# Mutating a minibinder against a monooxygenase reductase

The target is the reductase component of 4-hydroxyphenylacetate 3-monooxygenase from Bacillales, possibly a single domain of it.

Target sequence: MDDRLFKTAMSKFTTGVTVVTTEWENEVHGMTANAFMSVSLDPKLILVSIDNKARMKAVIEQSGSFAISILAEGHEDVSMHFARQKEKEDLALTTFAGVPTVDGAIATIVCDLHDTSLQGDHTLFIGRVKDVAVTDQSPLVYYQGSYKKI

Starting binder, 92 residues: SYSELFKFLFSVKNMKADDILEKLEYYQEKYGVKVYEDKDDDGKDYIEVEFDAFKFDDDDLDDVDFLFDNNPQFKRYSPRPGDGEISVRLYF

Structure prediction before any mutation:
């Protein structure tokens, strides 16, 4: 199967955009991801798929906790910053339930690391949800490899 | 650093696609980037240069930003944001 055809097919599935954050050794780490899904209601579990080459993989394995910030419309710059595509100098972080998070997210999910699964060139990180916060804002959307508005 | 490749990409205005592809074969071998010629969903032809953003230094970040800000024929493409794959699509 051609890699480009596979990526094209995956890009047809419209998603939100998240930033995964954690803190280890007094340093905040963040990474953009859209390979995010809910997994279970009882217990409350979510999943994020992280490239094995990403520094975030080792950091979450060490810290044992992380947050998911679901990004709002107009925060493409935050997404690009944590995707290493464009630096944002006035990046705003806050803290929720003891974990660093993106300020102004439409939803924030704080997790303990529940399980991992090495799957090819990615590792699935299963988070057990400890706390959530939600707001009433329009989402940042991703479709066909670029940011879209609803 | 991808500095020579970015200098080339800054200079492709008024070049024909075949000439651009020929030059890109050199940079593909030198830097290990992937180069494609393809069509988008609207049937428009493009040349794509796929970078590994995990390998970008600070100069590369500045260069890619400058390319998109100053060259409207280039479009950003990243199938999964945060996976370290950044592509530049050049439309004709």
């Amino acid at each position: 199967m051609d890699d480009r055809l596979f990526k094209t097919a995956m890009s047809k599935f419209t998603t939100g955009v998240t930033v995964v954050t954690t803190e280890w050794e007094n340093e905040v780490h963040g990474m953009t991801a859209n390979a995010f899904m809910s997994v279970s209601l009882d217990p409350k579990l979510i999943l994020v798929s992280i490239d094995n080459k990403a520094r975030m993989k080792a950091v979450i394995e060490q810290s044992g906790s992380f947050a998911i910030s679901i990004l709002a419309e107009g925060h493409e710059d935050v997404s690009m910053h944590f995707a290493r595509q464009k630096e944002k100098e006035d990046l705003a972080l806050t803290t929720f339930a003891g974990v660093p998070t993106v300020d102004g997210a439409i939803a924030t999910i704080v997790c303990d690391l529940h399980d991992t699964s090495l799957q090819g060139d990615h590792t699935l990180f299963i988070g057990r949800v400890k706390d959530v916060a939600v707001t009433d804002q329009s989402p940042l959307v991703y479709y066909q490899g670029s940011y879209k508005k609803i | 650093s991808y500095s020579e490749l970015f200098k080339f990409l800054f200079s492709v205005k008024n070049m024909k696609a075949d000439d651009i592809l020929e030059k890109l074969e050199y940079y593909q071998e030198k830097y290990g980037v992937k180069v494609y010629e393809d069509k988008d969903d609207d049937g428009k032809d493009y040349i794509e240069v796929e970078f590994d953003a995990f390998k970008f230094d600070d100069d590369d970040l500045d260069d890619v930003d400058f390319l998109f800000d100053n060259n409207p024929q280039f479009k950003r493409y990243s199938p999964r944001p945060g996976d370290g794959e950044i592509s530049v699509r050049l439309y004709f």

The target site is rich in positive charge. A helix presents Arg4, Lys7 and Lys12, one loop carries Lys53, and another carries Arg84, Gln85 and Lys86. Thr32, His122 and the stretch from Tyr142 to Tyr147 also line the site. All structures and outcomes here are computed predictions, not measurements, and real binding may differ.

## 1. Tyr77Phe

Binder Tyr77, on strand 3, rests against target Gly145. Removing its hydroxyl is predicted to weaken binding. Phe77 still meets Gly145, and binder Asp69 gains a salt bridge to target Lys86, so the contacts do not explain the decline. The starting binder remains the best design so far.

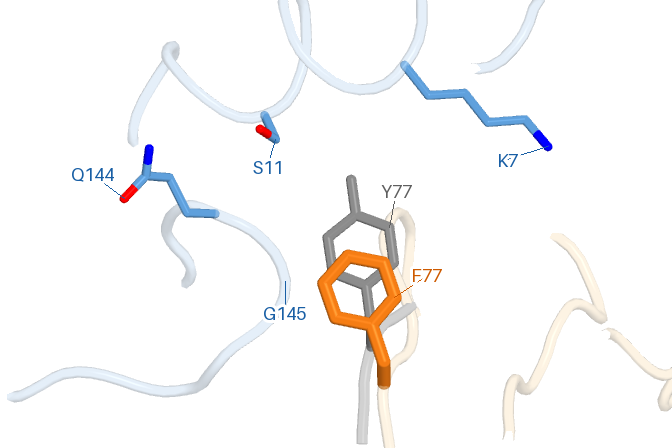
Tyr77Phe near target Gln144 and Gly145, with the old side chain gray, the new one orange and target residues blue. In every panel, a dashed line is a polar contact in that particular model; some don't hold up in repeat predictions, and the text doesn't count them.

## 2. Asp41Ser

Asp41, in a binder loop, forms a salt bridge with target Lys12 and a hydrogen bond with target Gln144. Serine leaves predicted binding about the same and is not kept. It makes no stable target contact, suggesting that these two polar links contribute little.

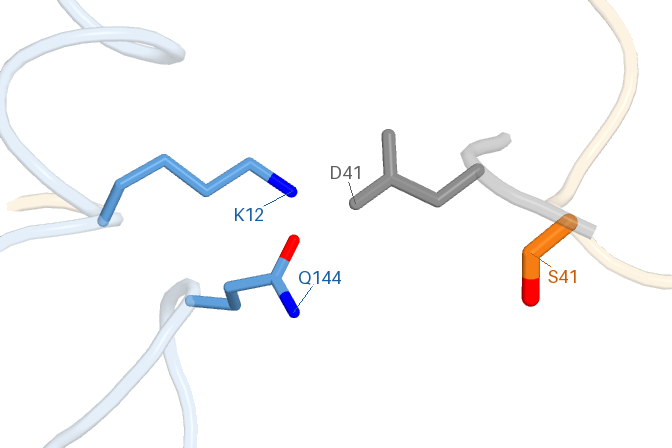
Asp41Ser beside target Lys12 and Gln144.

## 3. Ile86Ala

On binder strand 4, Ile86 lies against target Gln85. Trimming it to alanine has little predicted effect, and isoleucine stays. Ala86 loses the contact and binder Asp65 loses its salt bridge to target Lys86. Binder Arg76 now touches Gln85 and hydrogen-bonds to its backbone, which may compensate.

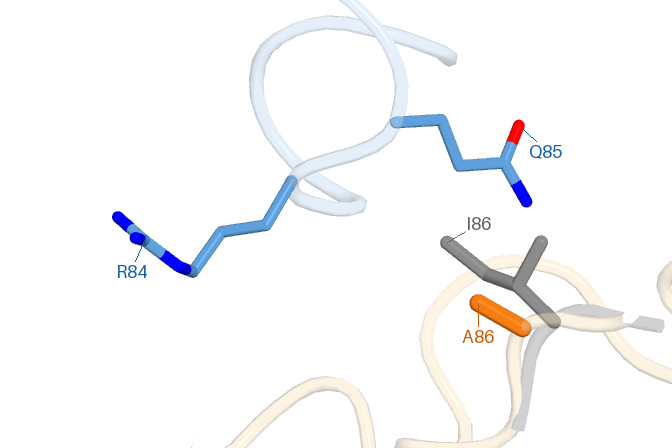
Ile86Ala with target Arg84 and Gln85.

## 4. Tyr46Thr

Binder Tyr46 reaches from strand 2 to hydrogen-bond with target Arg4. Predicted binding is essentially unchanged with threonine, which is not carried forward. The shorter side chain has no lasting target contact. The bond may be dispensable because binder Asp38 and Glu48 already pair with Arg4.

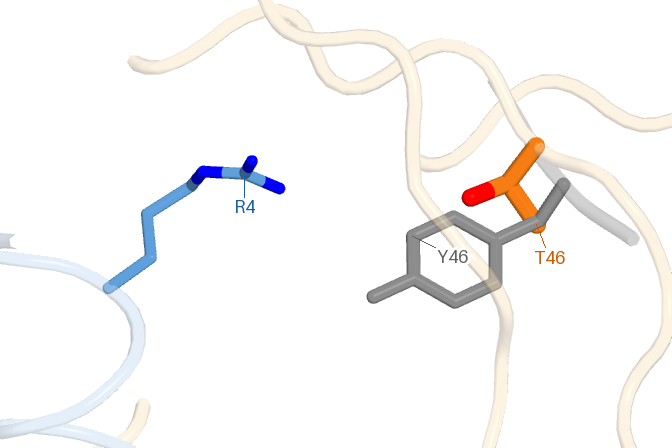
Tyr46Thr near target Arg4.

## 5. Asp41Glu, Phe56Val and Leu61Phe

In the binder's loops, Asp41 contacts target Lys12 and Gln144, and Phe56 makes a backbone hydrogen bond to target Arg84. Binder Leu61, on helix 3, sits against target Arg84 and Gln85. Together the mutations are predicted to weaken binding, and all are dropped. The binder cannot be placed reliably, so its new contacts are unknown. Altered packing beside Arg84 is one possible cause.

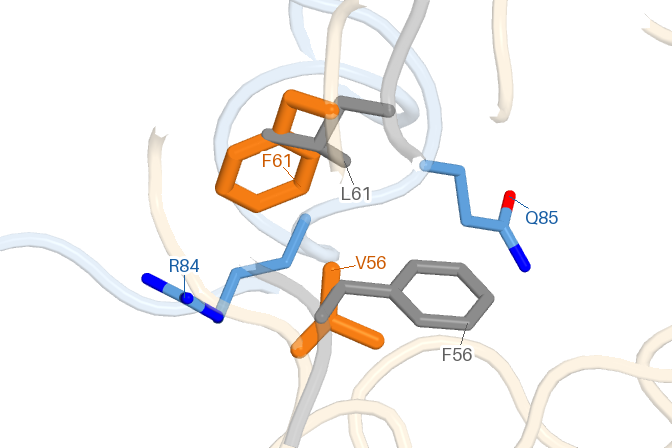
Leu61Phe and Phe56Val around target Arg84 and Gln85.

## 6. Tyr36Glu

Tyr36, on binder strand 1, leans on target Arg4. Glutamate here is predicted to weaken binding, so tyrosine stays. Glu36 does form a salt bridge with Arg4, but that arginine already has two acidic partners and may gain more from an aromatic surface. Binder Asp62 also ends up near target Glu87, a possible repulsion.

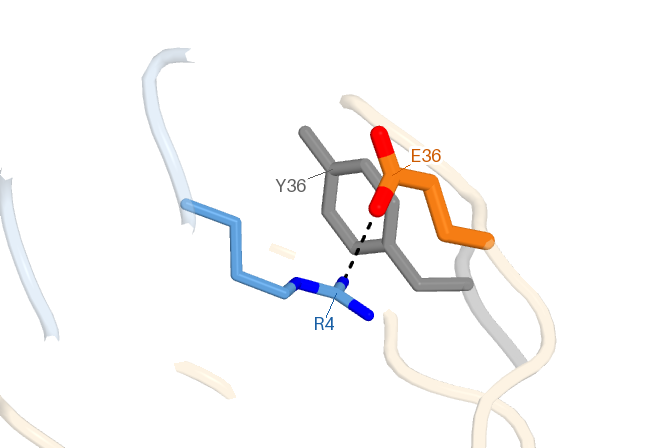
Tyr36Glu next to target Arg4.

## 7. Glu50Leu, Asp83Pro and Glu85Tyr

Binder Glu50, on strand 2, grazes target Lys7, while binder Glu85, on strand 4, forms a salt bridge with it. Binder loop residue Asp83 hydrogen-bonds to target His122 and lies near the like-charged target Asp51. The combination is predicted to weaken binding and is set aside. No dependable pose emerges. Removing three acids that face a basic site is a plausible cause, though their effects cannot be separated.

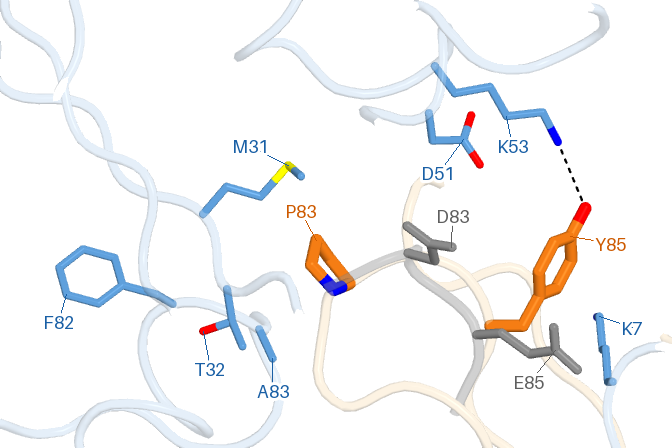
Asp83Pro and Glu85Tyr among target Lys7, Thr32, Asp51 and Lys53.

## 8. Val64Asp, Tyr77Asn and Gly82Leu

Binder Val64, on helix 3, only brushes target Gln85, and binder Tyr77 meets target Gly145. Gly82, in a binder loop, lightly contacts target Met31, Thr32 and Ala83. These mutations are predicted to weaken binding greatly, and none is kept. The resulting placement is uncertain. Leucine may crowd a space suited to glycine, but the lost ring or added charge could also matter.

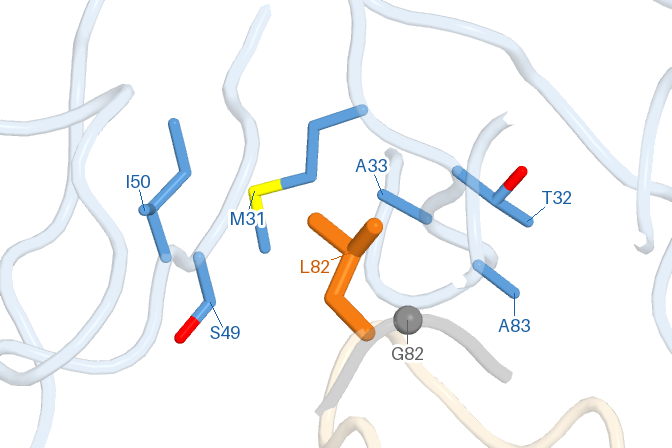
Gly82Leu, laid onto the earlier design's pose, with target Met31, Thr32 and Ala83.

## 9. Glu48Asp, Tyr77Gln and Gly82Phe

Binder Glu48, on strand 2, pairs with target Arg4. Binder Tyr77 lies against target Gly145, and binder Gly82 skims target Met31, Thr32 and Ala83. Predicted binding weakens sharply, leaving the best design so far unchanged. There is no trustworthy pose to inspect. Like design 8, this one removes the ring at 77 and enlarges residue 82, casting suspicion on both changes without isolating either.

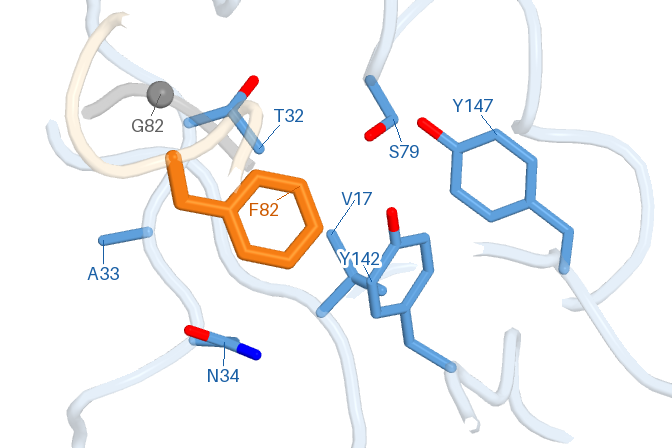
Gly82Phe with target Thr32, Asn34, Tyr142 and Tyr147.

## 10. Glu48Phe

Here binder Glu48, a salt-bridge partner of target Arg4, changes alone. Phenylalanine is predicted to weaken binding and is rejected. The complex is too uncertain to assign contacts, but the lost charge pair, the added bulk or both are likely responsible.

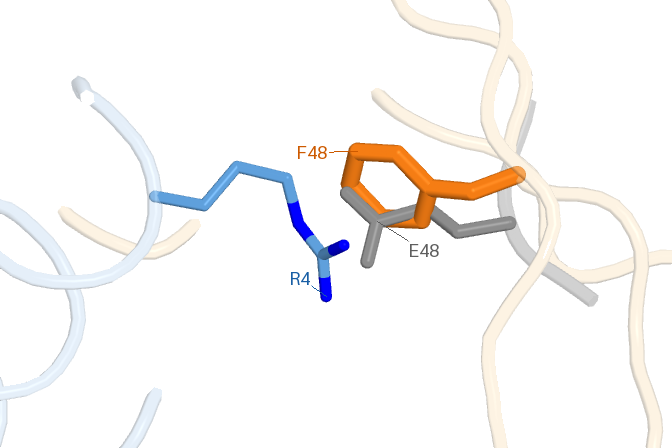
Glu48Phe near target Arg4.

## 11. Val64Tyr

Binder Val64 scarcely reaches target Gln85 from helix 3. Tyrosine is predicted to strengthen binding, making this the best design so far. Its ring settles against Gln85, probably covering surface that valine is too short to bury. Binder Arg76 gains a hydrogen bond to the Gln85 backbone, although it also approaches the like-charged target Lys86, and binder Ser78 loses its bond to Gln85.

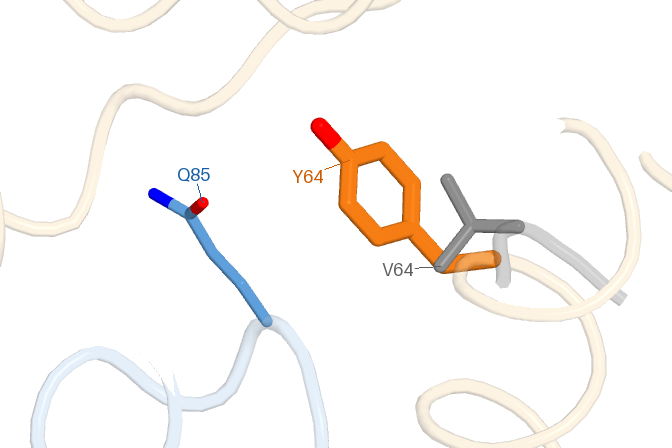
Val64Tyr beside target Gln85.

## 12. Leu61Ile

One helical turn from the retained Tyr64, binder Leu61 contacts target Arg84 and Gln85. Swapping it for its isomer is predicted to strengthen binding greatly, and the mutation is carried forward. Ile61 lies against target Arg84 and Lys86, and binder Arg76 is no longer close to Lys86. Branching nearer the backbone may fit this target loop better, and reduced repulsion may help, though these modest shifts do not fully explain so large a gain.

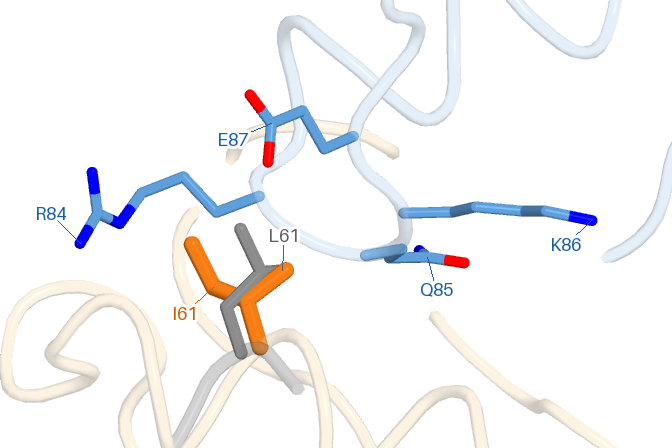
Leu61Ile along target Arg84, Gln85, Lys86 and Glu87.

## 13. Ala53Ser, Phe54His and Pro79Ala

All three positions lie in binder loops. Ala53 makes a backbone hydrogen bond to target Arg84, Phe54 covers target Asp51, Lys53 and Ala54, and Pro79 rests on target Lys7. Predicted binding holds roughly steady, and the mutations are not adopted. Ser53 keeps the backbone bond, His54 keeps the packing and adds a hydrogen bond to Asp51, and Ala79 hardly reaches Lys7. The changes may each be minor, or they may cancel.

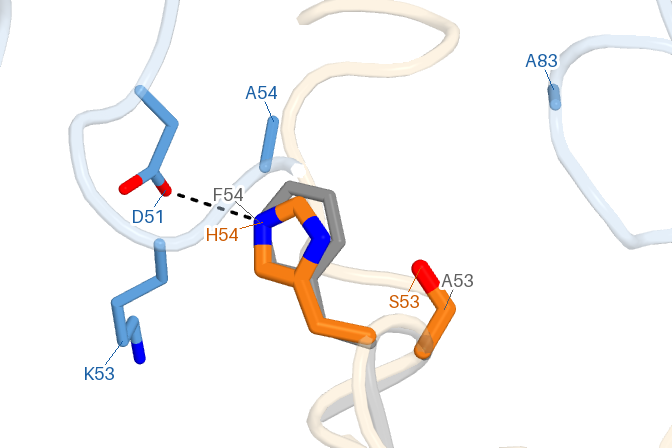
Phe54His and Ala53Ser with target Asp51, Lys53 and Ala54.

## 14. Arg80Asn, Glu85Asp and Ile86Ala

Binder loop residue Arg80 grazes target Asn34 and Ala35. On binder strand 4, Glu85 pairs with target Lys7 and Ile86 touches target Gln85. The trio is predicted to strengthen binding and joins Ile61 and Tyr64 in the best design so far.

Asn80 brushes Lys7, Asp85 keeps the salt bridge and adds a backbone hydrogen bond to Gln85, and Ala86 still touches Gln85. Binder Ile61 and Ser78 regain their Gln85 contacts, and binder Asp65 pairs with target Lys86. Smaller side chains may let that target loop seat more closely. Ile86Ala alone is neutral in the starting binder, and no single mutation can be credited here.

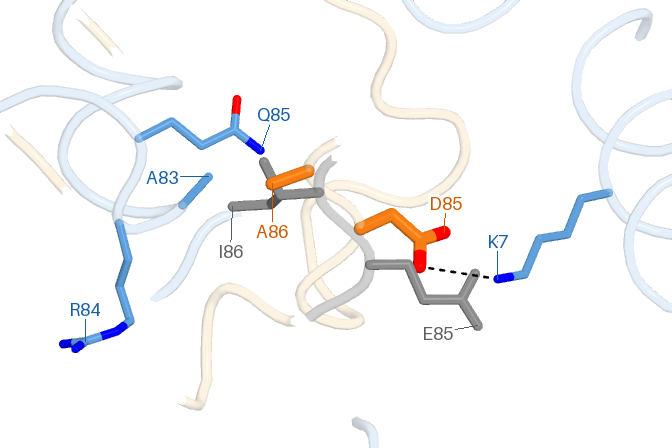
Glu85Asp and Ile86Ala near target Lys7, Arg84 and Gln85.

## 15. Tyr36Asp, Pro79Ile and Pro81Trp

Binder Tyr36 lies against target Arg4. In the binder loop after strand 3, Pro79 meets target Lys7, and Pro81 meets target Thr32 and Tyr142. The mutations are predicted to weaken binding severely and are discarded.

Asp36 forms a salt bridge with Arg4, Ile79 moves to target Ser11, and Trp81 contacts target Phe6, Lys7 and Met10. However, binder Asp65 and Asp83 lose their bonds to target Lys86 and His122, respectively. Replacing two rigid prolines may reshape the loop, and trading Tyr36 for an acid is also unfavorable in design 6.

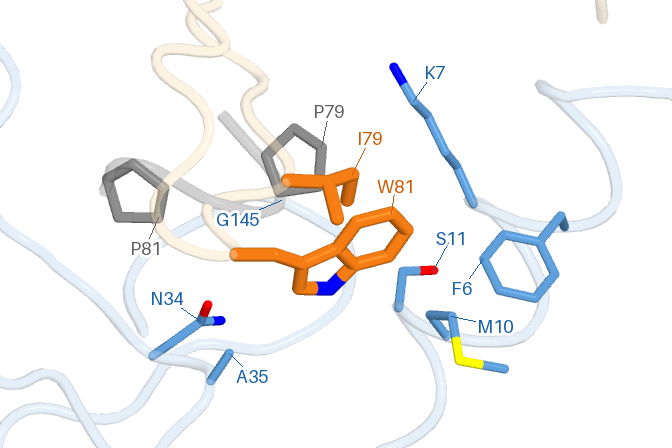
Pro81Trp and Pro79Ile near target Phe6, Lys7, Met10 and Ser11, with the old binder laid onto the new pose.

## The final design

Design 14 is the overall best, carrying Leu61Ile, Val64Tyr, Arg80Asn, Glu85Asp and Ile86Ala. It is predicted to bind far more strongly than the starting binder, with a confidently modelled interface.

Final sequence: SYSELFKFLFSVKNMKADDILEKLEYYQEKYGVKVYEDKDDDGKDYIEVEFDAFKFDDDDIDDYDFLFDNNPQFKRYSPNPGDGDASVRLYF

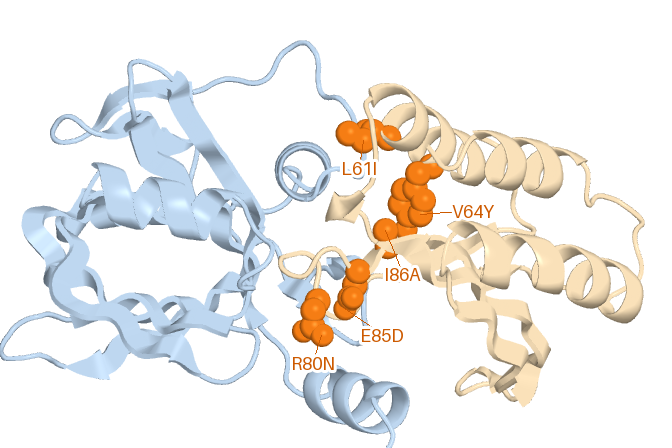
The final complex, with the target pale blue, the binder pale orange and side chains that differ from the start as orange spheres.

## What this target wants from a binder

The predictions favor a close fit around target Arg84, Gln85 and Lys86. The clearest gains come from binder helix 3, with branched isoleucine at 61 and aromatic tyrosine at 64. The smaller binder residues Asn80, Asp85 and Ala86 are favored as a group.

At the target's basic helix, the predictions favor a mix of charge and packing: binder Glu48 and Tyr36 against Arg4, with acids at binder positions 50 and 85 pairing with Lys7 in the final model. Binder position 77 prefers tyrosine to phenylalanine, while the polar contacts of binder Asp41 and Tyr46 appear individually dispensable.

The predictions disfavor an acid at binder position 36 and phenylalanine at 48. Enlarging binder Gly82, replacing both Pro79 and Pro81 with bulky residues, and removing several interface acids also look risky, although that evidence comes only from combined mutations.